# Mutations in an antibody Fv modelled against a Symbiobacterium Hsp20/alpha crystallin family protein

Target, Hsp20/alpha crystallin family protein from Symbiobacterium: MTKGHHEPPAQRAGPPVDLVRRGDRLVLLASLPGVKPSDLRVSIVGDRQVLLEGTVAYRHPLPRENLSLNERTYGPFSRTVQLPLPVDAGAVAVSFQDGVLAVDMRVRAEAVRLSWQSKEVWGGDRPR

Starting Fv, with heavy (HC) and light (LC) chains each numbered sequentially: VH: EVQLVESGGGLVQPGGSLRLSCAASGFDVQVSSIHWVRQAPGKGLEWVASIFPVEGSISYADSVKGRFTISADTSKNTAYLQMNSLRAEDTAVYYCARGIRRILPYWGQGTLVTVSS VL: DIQMTQSPSSLSASVGDRVTITCRASQSIDDRLAWYQQKPGKAPKLLIYSADNLLSGVPSRFSGSRSGTDFTLTISSLQPEDFATYYCQQGYSKRLTFGQGTKVEIK

All structures and binding effects described here were computed, and would need confirmation by experiment.

## Step 1: LC R32K

LC R32K was predicted to be a probable wash. In CDR-L1, Arg32 had formed a salt bridge with target Asp39 and a hydrogen bond to the backbone of target Ser38. Lysine kept the salt bridge but lost the hydrogen bond, suggesting that either positive side chain could serve here. The starting design remained the baseline.

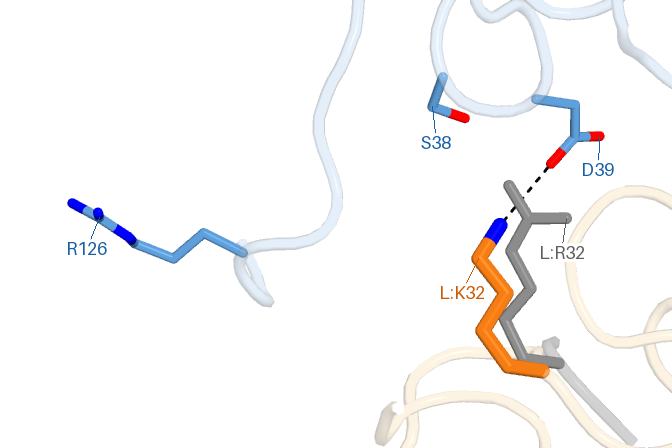
LC R32K near target Ser38 and Asp39, with the old side chain in gray, the new one in orange and target residues in blue. Only one of the repeated predictions is pictured each time, with dashes for its possible hydrogen bonds; the text follows the consensus of the predictions, so the two can differ.

## Step 2: HC R101M and LC R32K

Together, HC R101M and LC R32K amounted to a predicted improvement. In CDR-H3, Arg101 had packed against target Arg41, Glu53 and Gly54 and hydrogen-bonded to the Asp39 backbone, but its charge lay close to that of Arg41. Methionine gave up the hydrogen bond and extended the packing to target Asp39 and Thr55. LC Lys32 again paired with Asp39.

Because R32K alone had been neutral, the gain probably came from R101M, which removed a charge repulsion while retaining a long, flexible side chain. Both mutations entered the baseline.

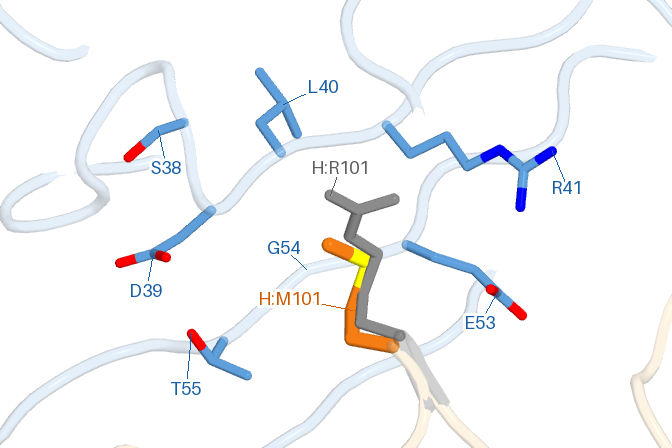
HC R101M among target Asp39, Arg41, Glu53, Gly54 and Thr55.

## Step 3: HC M101I

With HC M101I, predicted affinity for the target worsened. Isoleucine still packed against target Arg41 and Glu53 but no longer reached Asp39, Gly54 or Thr55. Elsewhere, some contacts formed and others disappeared, including the packing of HC Ile100 on target Ser78 and of LC Tyr49 on target Pro76. The shorter, branched side chain may have fitted this strand surface less well in this background. Met101 was retained.

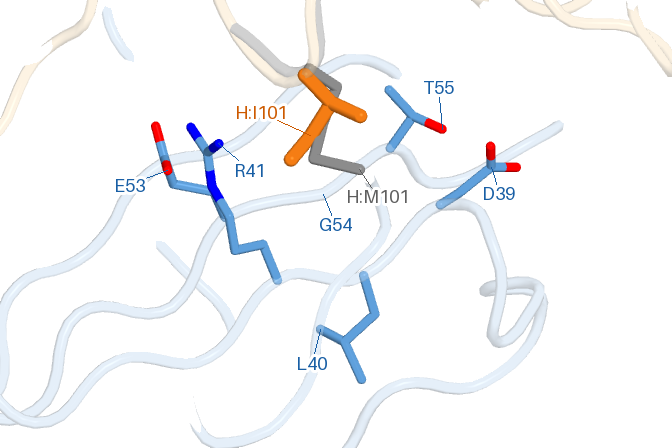
HC M101I beside target Asp39, Arg41, Glu53, Gly54 and Thr55.

## Step 4: LC D31Y

The next mutation, LC D31Y, did not change modelled binding. Asp31 in CDR-L1 had made a salt bridge with target Lys36 while sitting near the like charge of target Asp39. Tyrosine removed both interactions, hydrogen-bonded to target Ser38 and Asp39, and packed against the latter. These gains plausibly offset the lost salt bridge. The baseline kept Asp31.

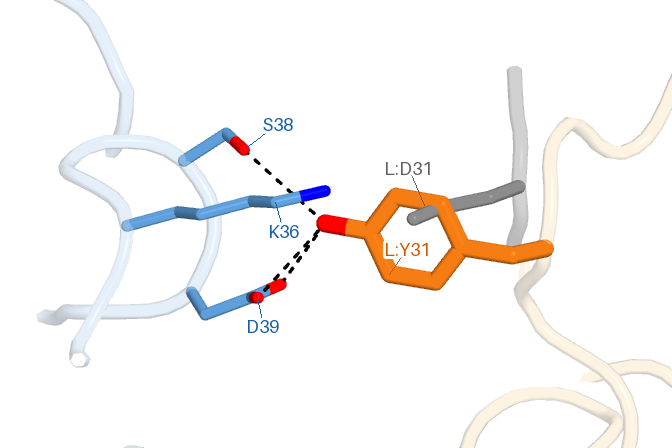
LC D31Y near target Lys36, Ser38 and Asp39.

## Step 5: HC I100L

Following HC I100L, the Fv was expected to bind less tightly. Ile100 in CDR-H3 had lain across target Pro76, Phe77 and Ser78, whereas leucine touched only Pro76. New packing between HC Phe52 and target Arg41 did not make up the difference. As the two side chains are isomers, the result pointed to shape: branching close to the backbone seemed to suit this strand. The mutation was dropped.

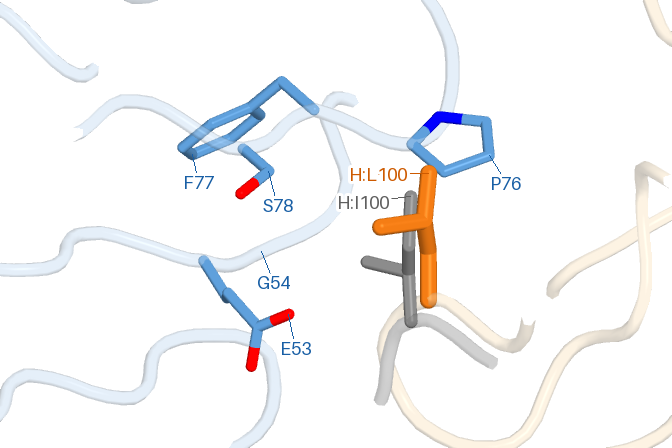
HC I100L beside target Pro76, Phe77 and Ser78.

## Step 6: HC Y106F

Calculations indicated that HC Y106F was neutral toward complex formation. Tyr106, at the end of CDR-H3, had no persistent target contact in this baseline. Phenylalanine packed against Pro9 and Gln11 in the target's N-terminal loop, but this contact brought no evident benefit. Tyr106 stayed.

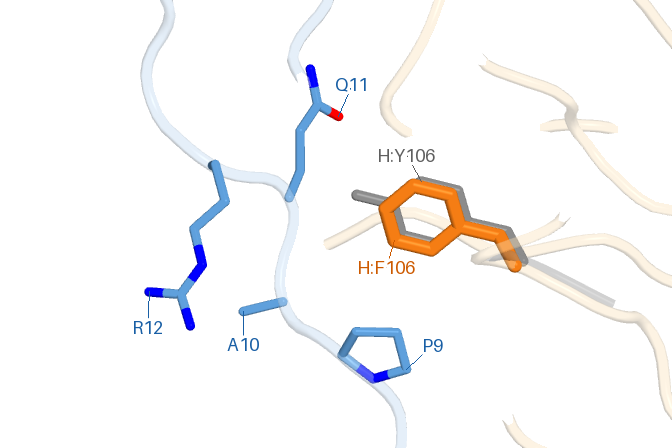
HC Y106F near target Pro9, Ala10, Gln11 and Arg12.

## Step 7: HC E55N

HC E55N emerged from the modelling as a probable improvement. Glu55 in CDR-H2 had formed a salt bridge with target Arg41, whereas asparagine only grazed target Glu120. Around it, HC Val31 gained packing on target Leu51, HC Phe52 on target Arg41, and LC Lys32 hydrogen-bonded to target Ser38. Contacts from HC Val54 to target Ser118 and from LC Ser60 to target Pro63 were lost.

The residue's own contacts did not explain the gain. Removing a negative charge near Glu120, or letting neighbouring residues settle against the target's strands, may have outweighed the salt bridge. E55N joined the baseline.

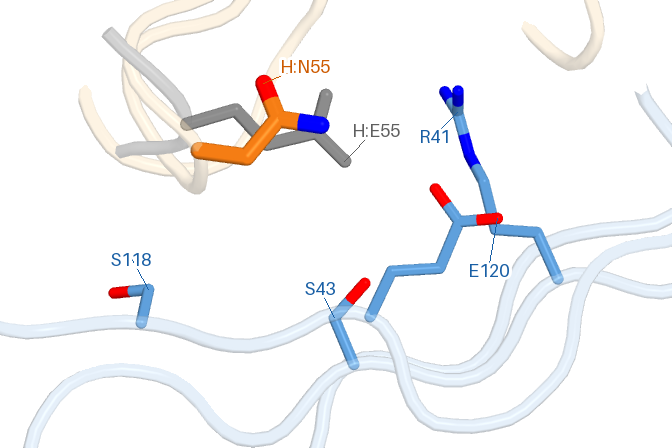
HC E55N near target Arg41, Ser43, Ser118 and Glu120.

## Step 8: HC R102W and HC Y106I

In sum, HC R102W with HC Y106I was a neutral change in predicted binding. Arg102 in CDR-H3 had formed a salt bridge with target Asp125, although it also lay near the like charge of target Arg41. In the updated baseline, Tyr106 packed against target Pro9 and hydrogen-bonded to the Ala10 backbone.

Neither replacement held a stable contact, and HC Met101 lost its packing on target Thr55. The interactions with the target's terminal loops may have been worth little, or relief of the repulsion may have balanced their loss. Neither mutation was kept.

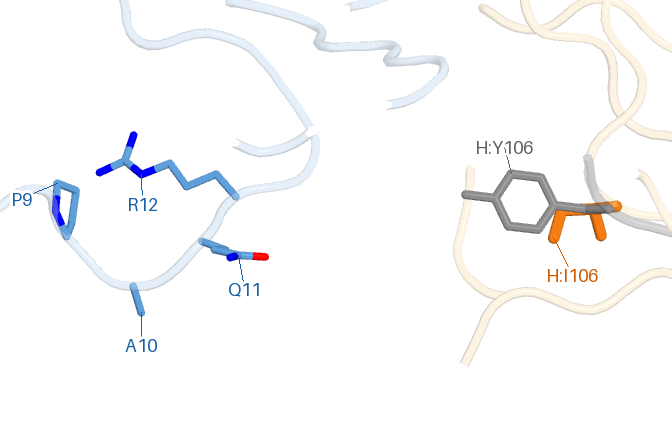
HC Y106I near target Pro9, Ala10, Gln11 and Arg12.

## Step 9: HC Y106M

Predicted affinity was maintained with HC Y106M. Methionine lost the tyrosine's contacts with target Pro9 and Ala10 and made no lasting ones of its own. Together with the phenylalanine and isoleucine variants, this suggested that position 106 contributed little. The baseline was unchanged.

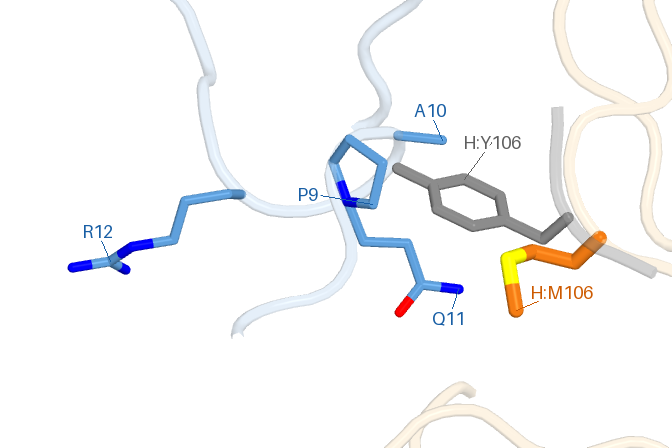
HC Y106M beside target Pro9, Ala10, Gln11 and Arg12.

## Step 10: HC F27H and HC M101I

Next came HC F27H and HC M101I, which together left modelled binding about the same. Phe27 in CDR-H1 had only brushed target Gln11, and histidine made no sustained contact. Ile101 again fell short of target Asp39, Gly54 and Thr55, but kept the packing on Leu40, Arg41 and Glu53 that methionine made in this baseline.

The penalty seen in step 3 therefore did not recur. The Leu40 contact, the presence of HC Asn55 or F27H itself could have been responsible, and this step could not separate them. Phe27 and Met101 were retained.

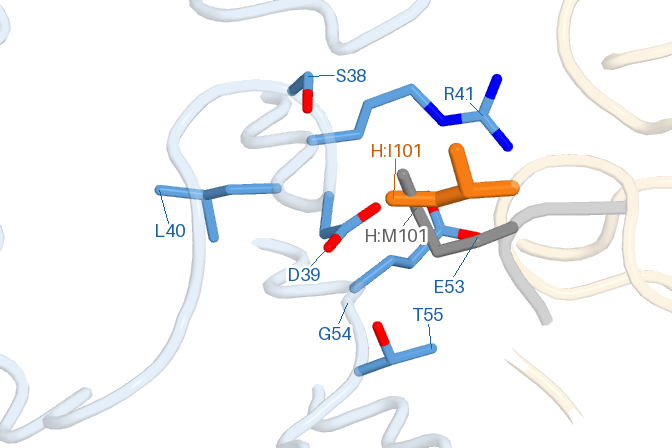
HC M101I among target Asp39, Leu40, Arg41, Glu53, Gly54 and Thr55.

## Step 11: HC V54P

After HC V54P, the Fv was expected to bind about as tightly as the baseline. Val54 in CDR-H2 had packed against target Val45, and its backbone had hydrogen-bonded to target Ser118. Proline lost that bond but touched both Val45 and Leu51. Either compact nonpolar residue appeared to suit this hydrophobic patch, and Val54 stayed.

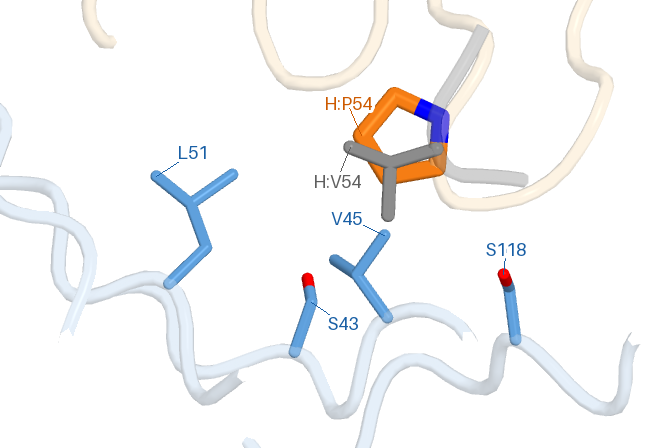
HC V54P near target Val45, Leu51 and Ser118.

## Step 12: HC F27Y

By calculation, HC F27Y neither favored nor disfavored complex formation. Tyrosine lost the marginal contact with target Gln11, and its hydroxyl found no steady partner on the target. Nearby, HC Gln30 gained packing on target Val45 without apparent benefit. Position 27 seemed peripheral, and the mutation was not carried forward.

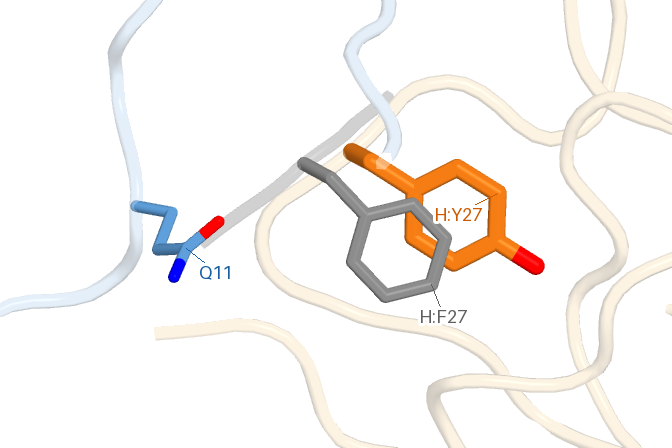
HC F27Y near target Gln11.

## Step 13: HC R102K and LC L54M

HC R102K with LC L54M was a probable wash in the predictions. Despite keeping the positive charge, Lys102 did not preserve the salt bridge with target Asp125 or any other stable contact. In CDR-L2, Leu54 had only lightly touched target Arg64, while Met54 hydrogen-bonded to it through the backbone, an interaction that needs no particular side chain. As in step 8, the Asp125 pairing appeared dispensable, although compensation could not be excluded. The baseline stood.

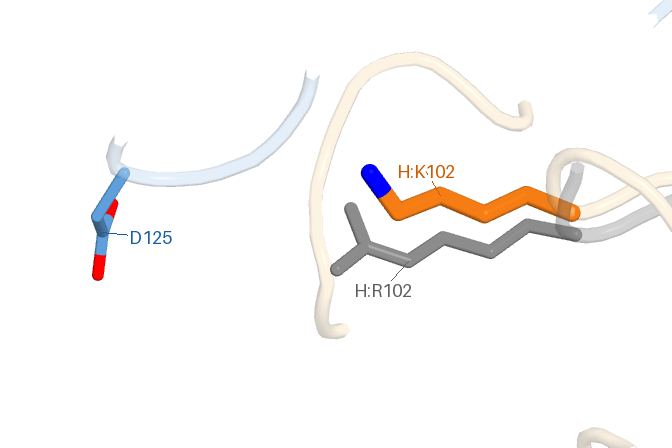
HC R102K near target Asp125.

## Step 14: HC Q30R

The predicted result for HC Q30R was an improvement. Gln30 in CDR-H1 had no persistent target contact in the baseline, whereas arginine hydrogen-bonded to target Gln49. Its greater length probably let it reach this polar strand residue without giving up an existing interaction. Q30R was adopted.

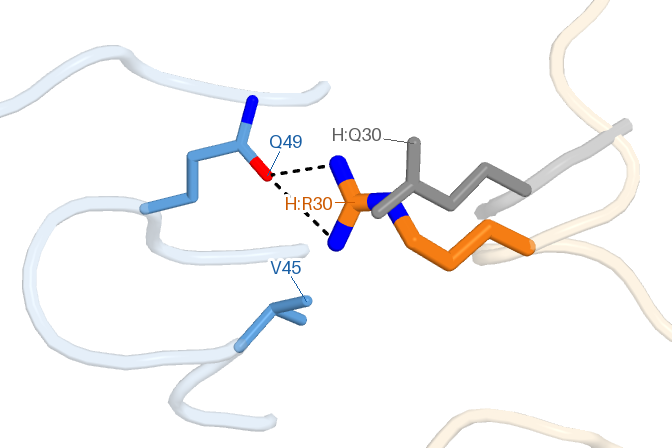
HC Q30R near target Val45 and Gln49.

## Final design

The best design carried HC Q30R, E55N and R101M with LC R32K. It was predicted to bind far better than the starting Fv, and its interface was modelled with confidence.

Final sequence: VH: EVQLVESGGGLVQPGGSLRLSCAASGFDVRVSSIHWVRQAPGKGLEWVASIFPVNGSISYADSVKGRFTISADTSKNTAYLQMNSLRAEDTAVYYCARGIMRILPYWGQGTLVTVSS VL: DIQMTQSPSSLSASVGDRVTITCRASQSIDDKLAWYQQKPGKAPKLLIYSADNLLSGVPSRFSGSRSGTDFTLTISSLQPEDFATYYCQQGYSKRLTFGQGTKVEIK

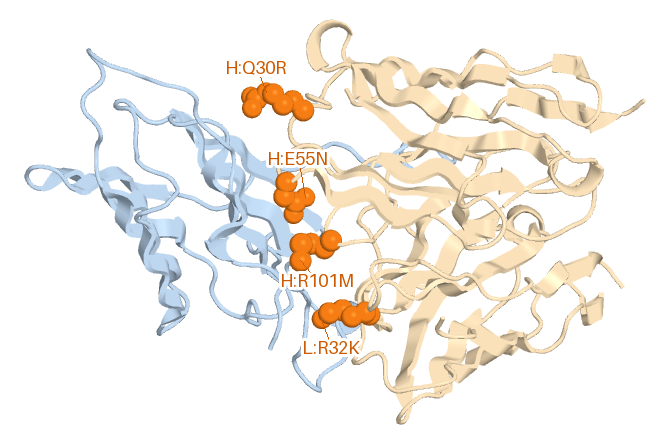
The final complex, with the target in pale blue, the Fv in pale orange and side chains that differ from the start as orange spheres.

## What the predictions favored against this target

The predictions favored close packing of CDR-H3 on the target's strands. HC position 100 preferred isoleucine, which spanned target Pro76 to Ser78. HC position 101 did best with a long, uncharged side chain, methionine covering target Asp39 to Arg41 and Glu53 to Thr55. HC Val31, Phe52 and Val54 supplied nonpolar cover for target Val45 and Leu51.

Around this core, the models favored a long hydrogen-bond donor at HC 30 for target Gln49 and a neutral amide at HC 55, which hydrogen-bonded to target Glu120 in the final complex. Either lysine or arginine at LC 32 paired with target Asp39. LC Tyr49 and Asn53 held the target segment from Thr55 to Tyr58 through packing and hydrogen bonds to its backbone, though neither was varied.

The predictions argued against leucine at HC 100, arginine at HC 101 beside target Arg41, and glutamate at HC 55 despite its salt bridge. Isoleucine at HC 101 was a risk that depended on context. Substitutions at HC 27, 102 and 106, which faced the target's terminal loops, offered no predicted gain.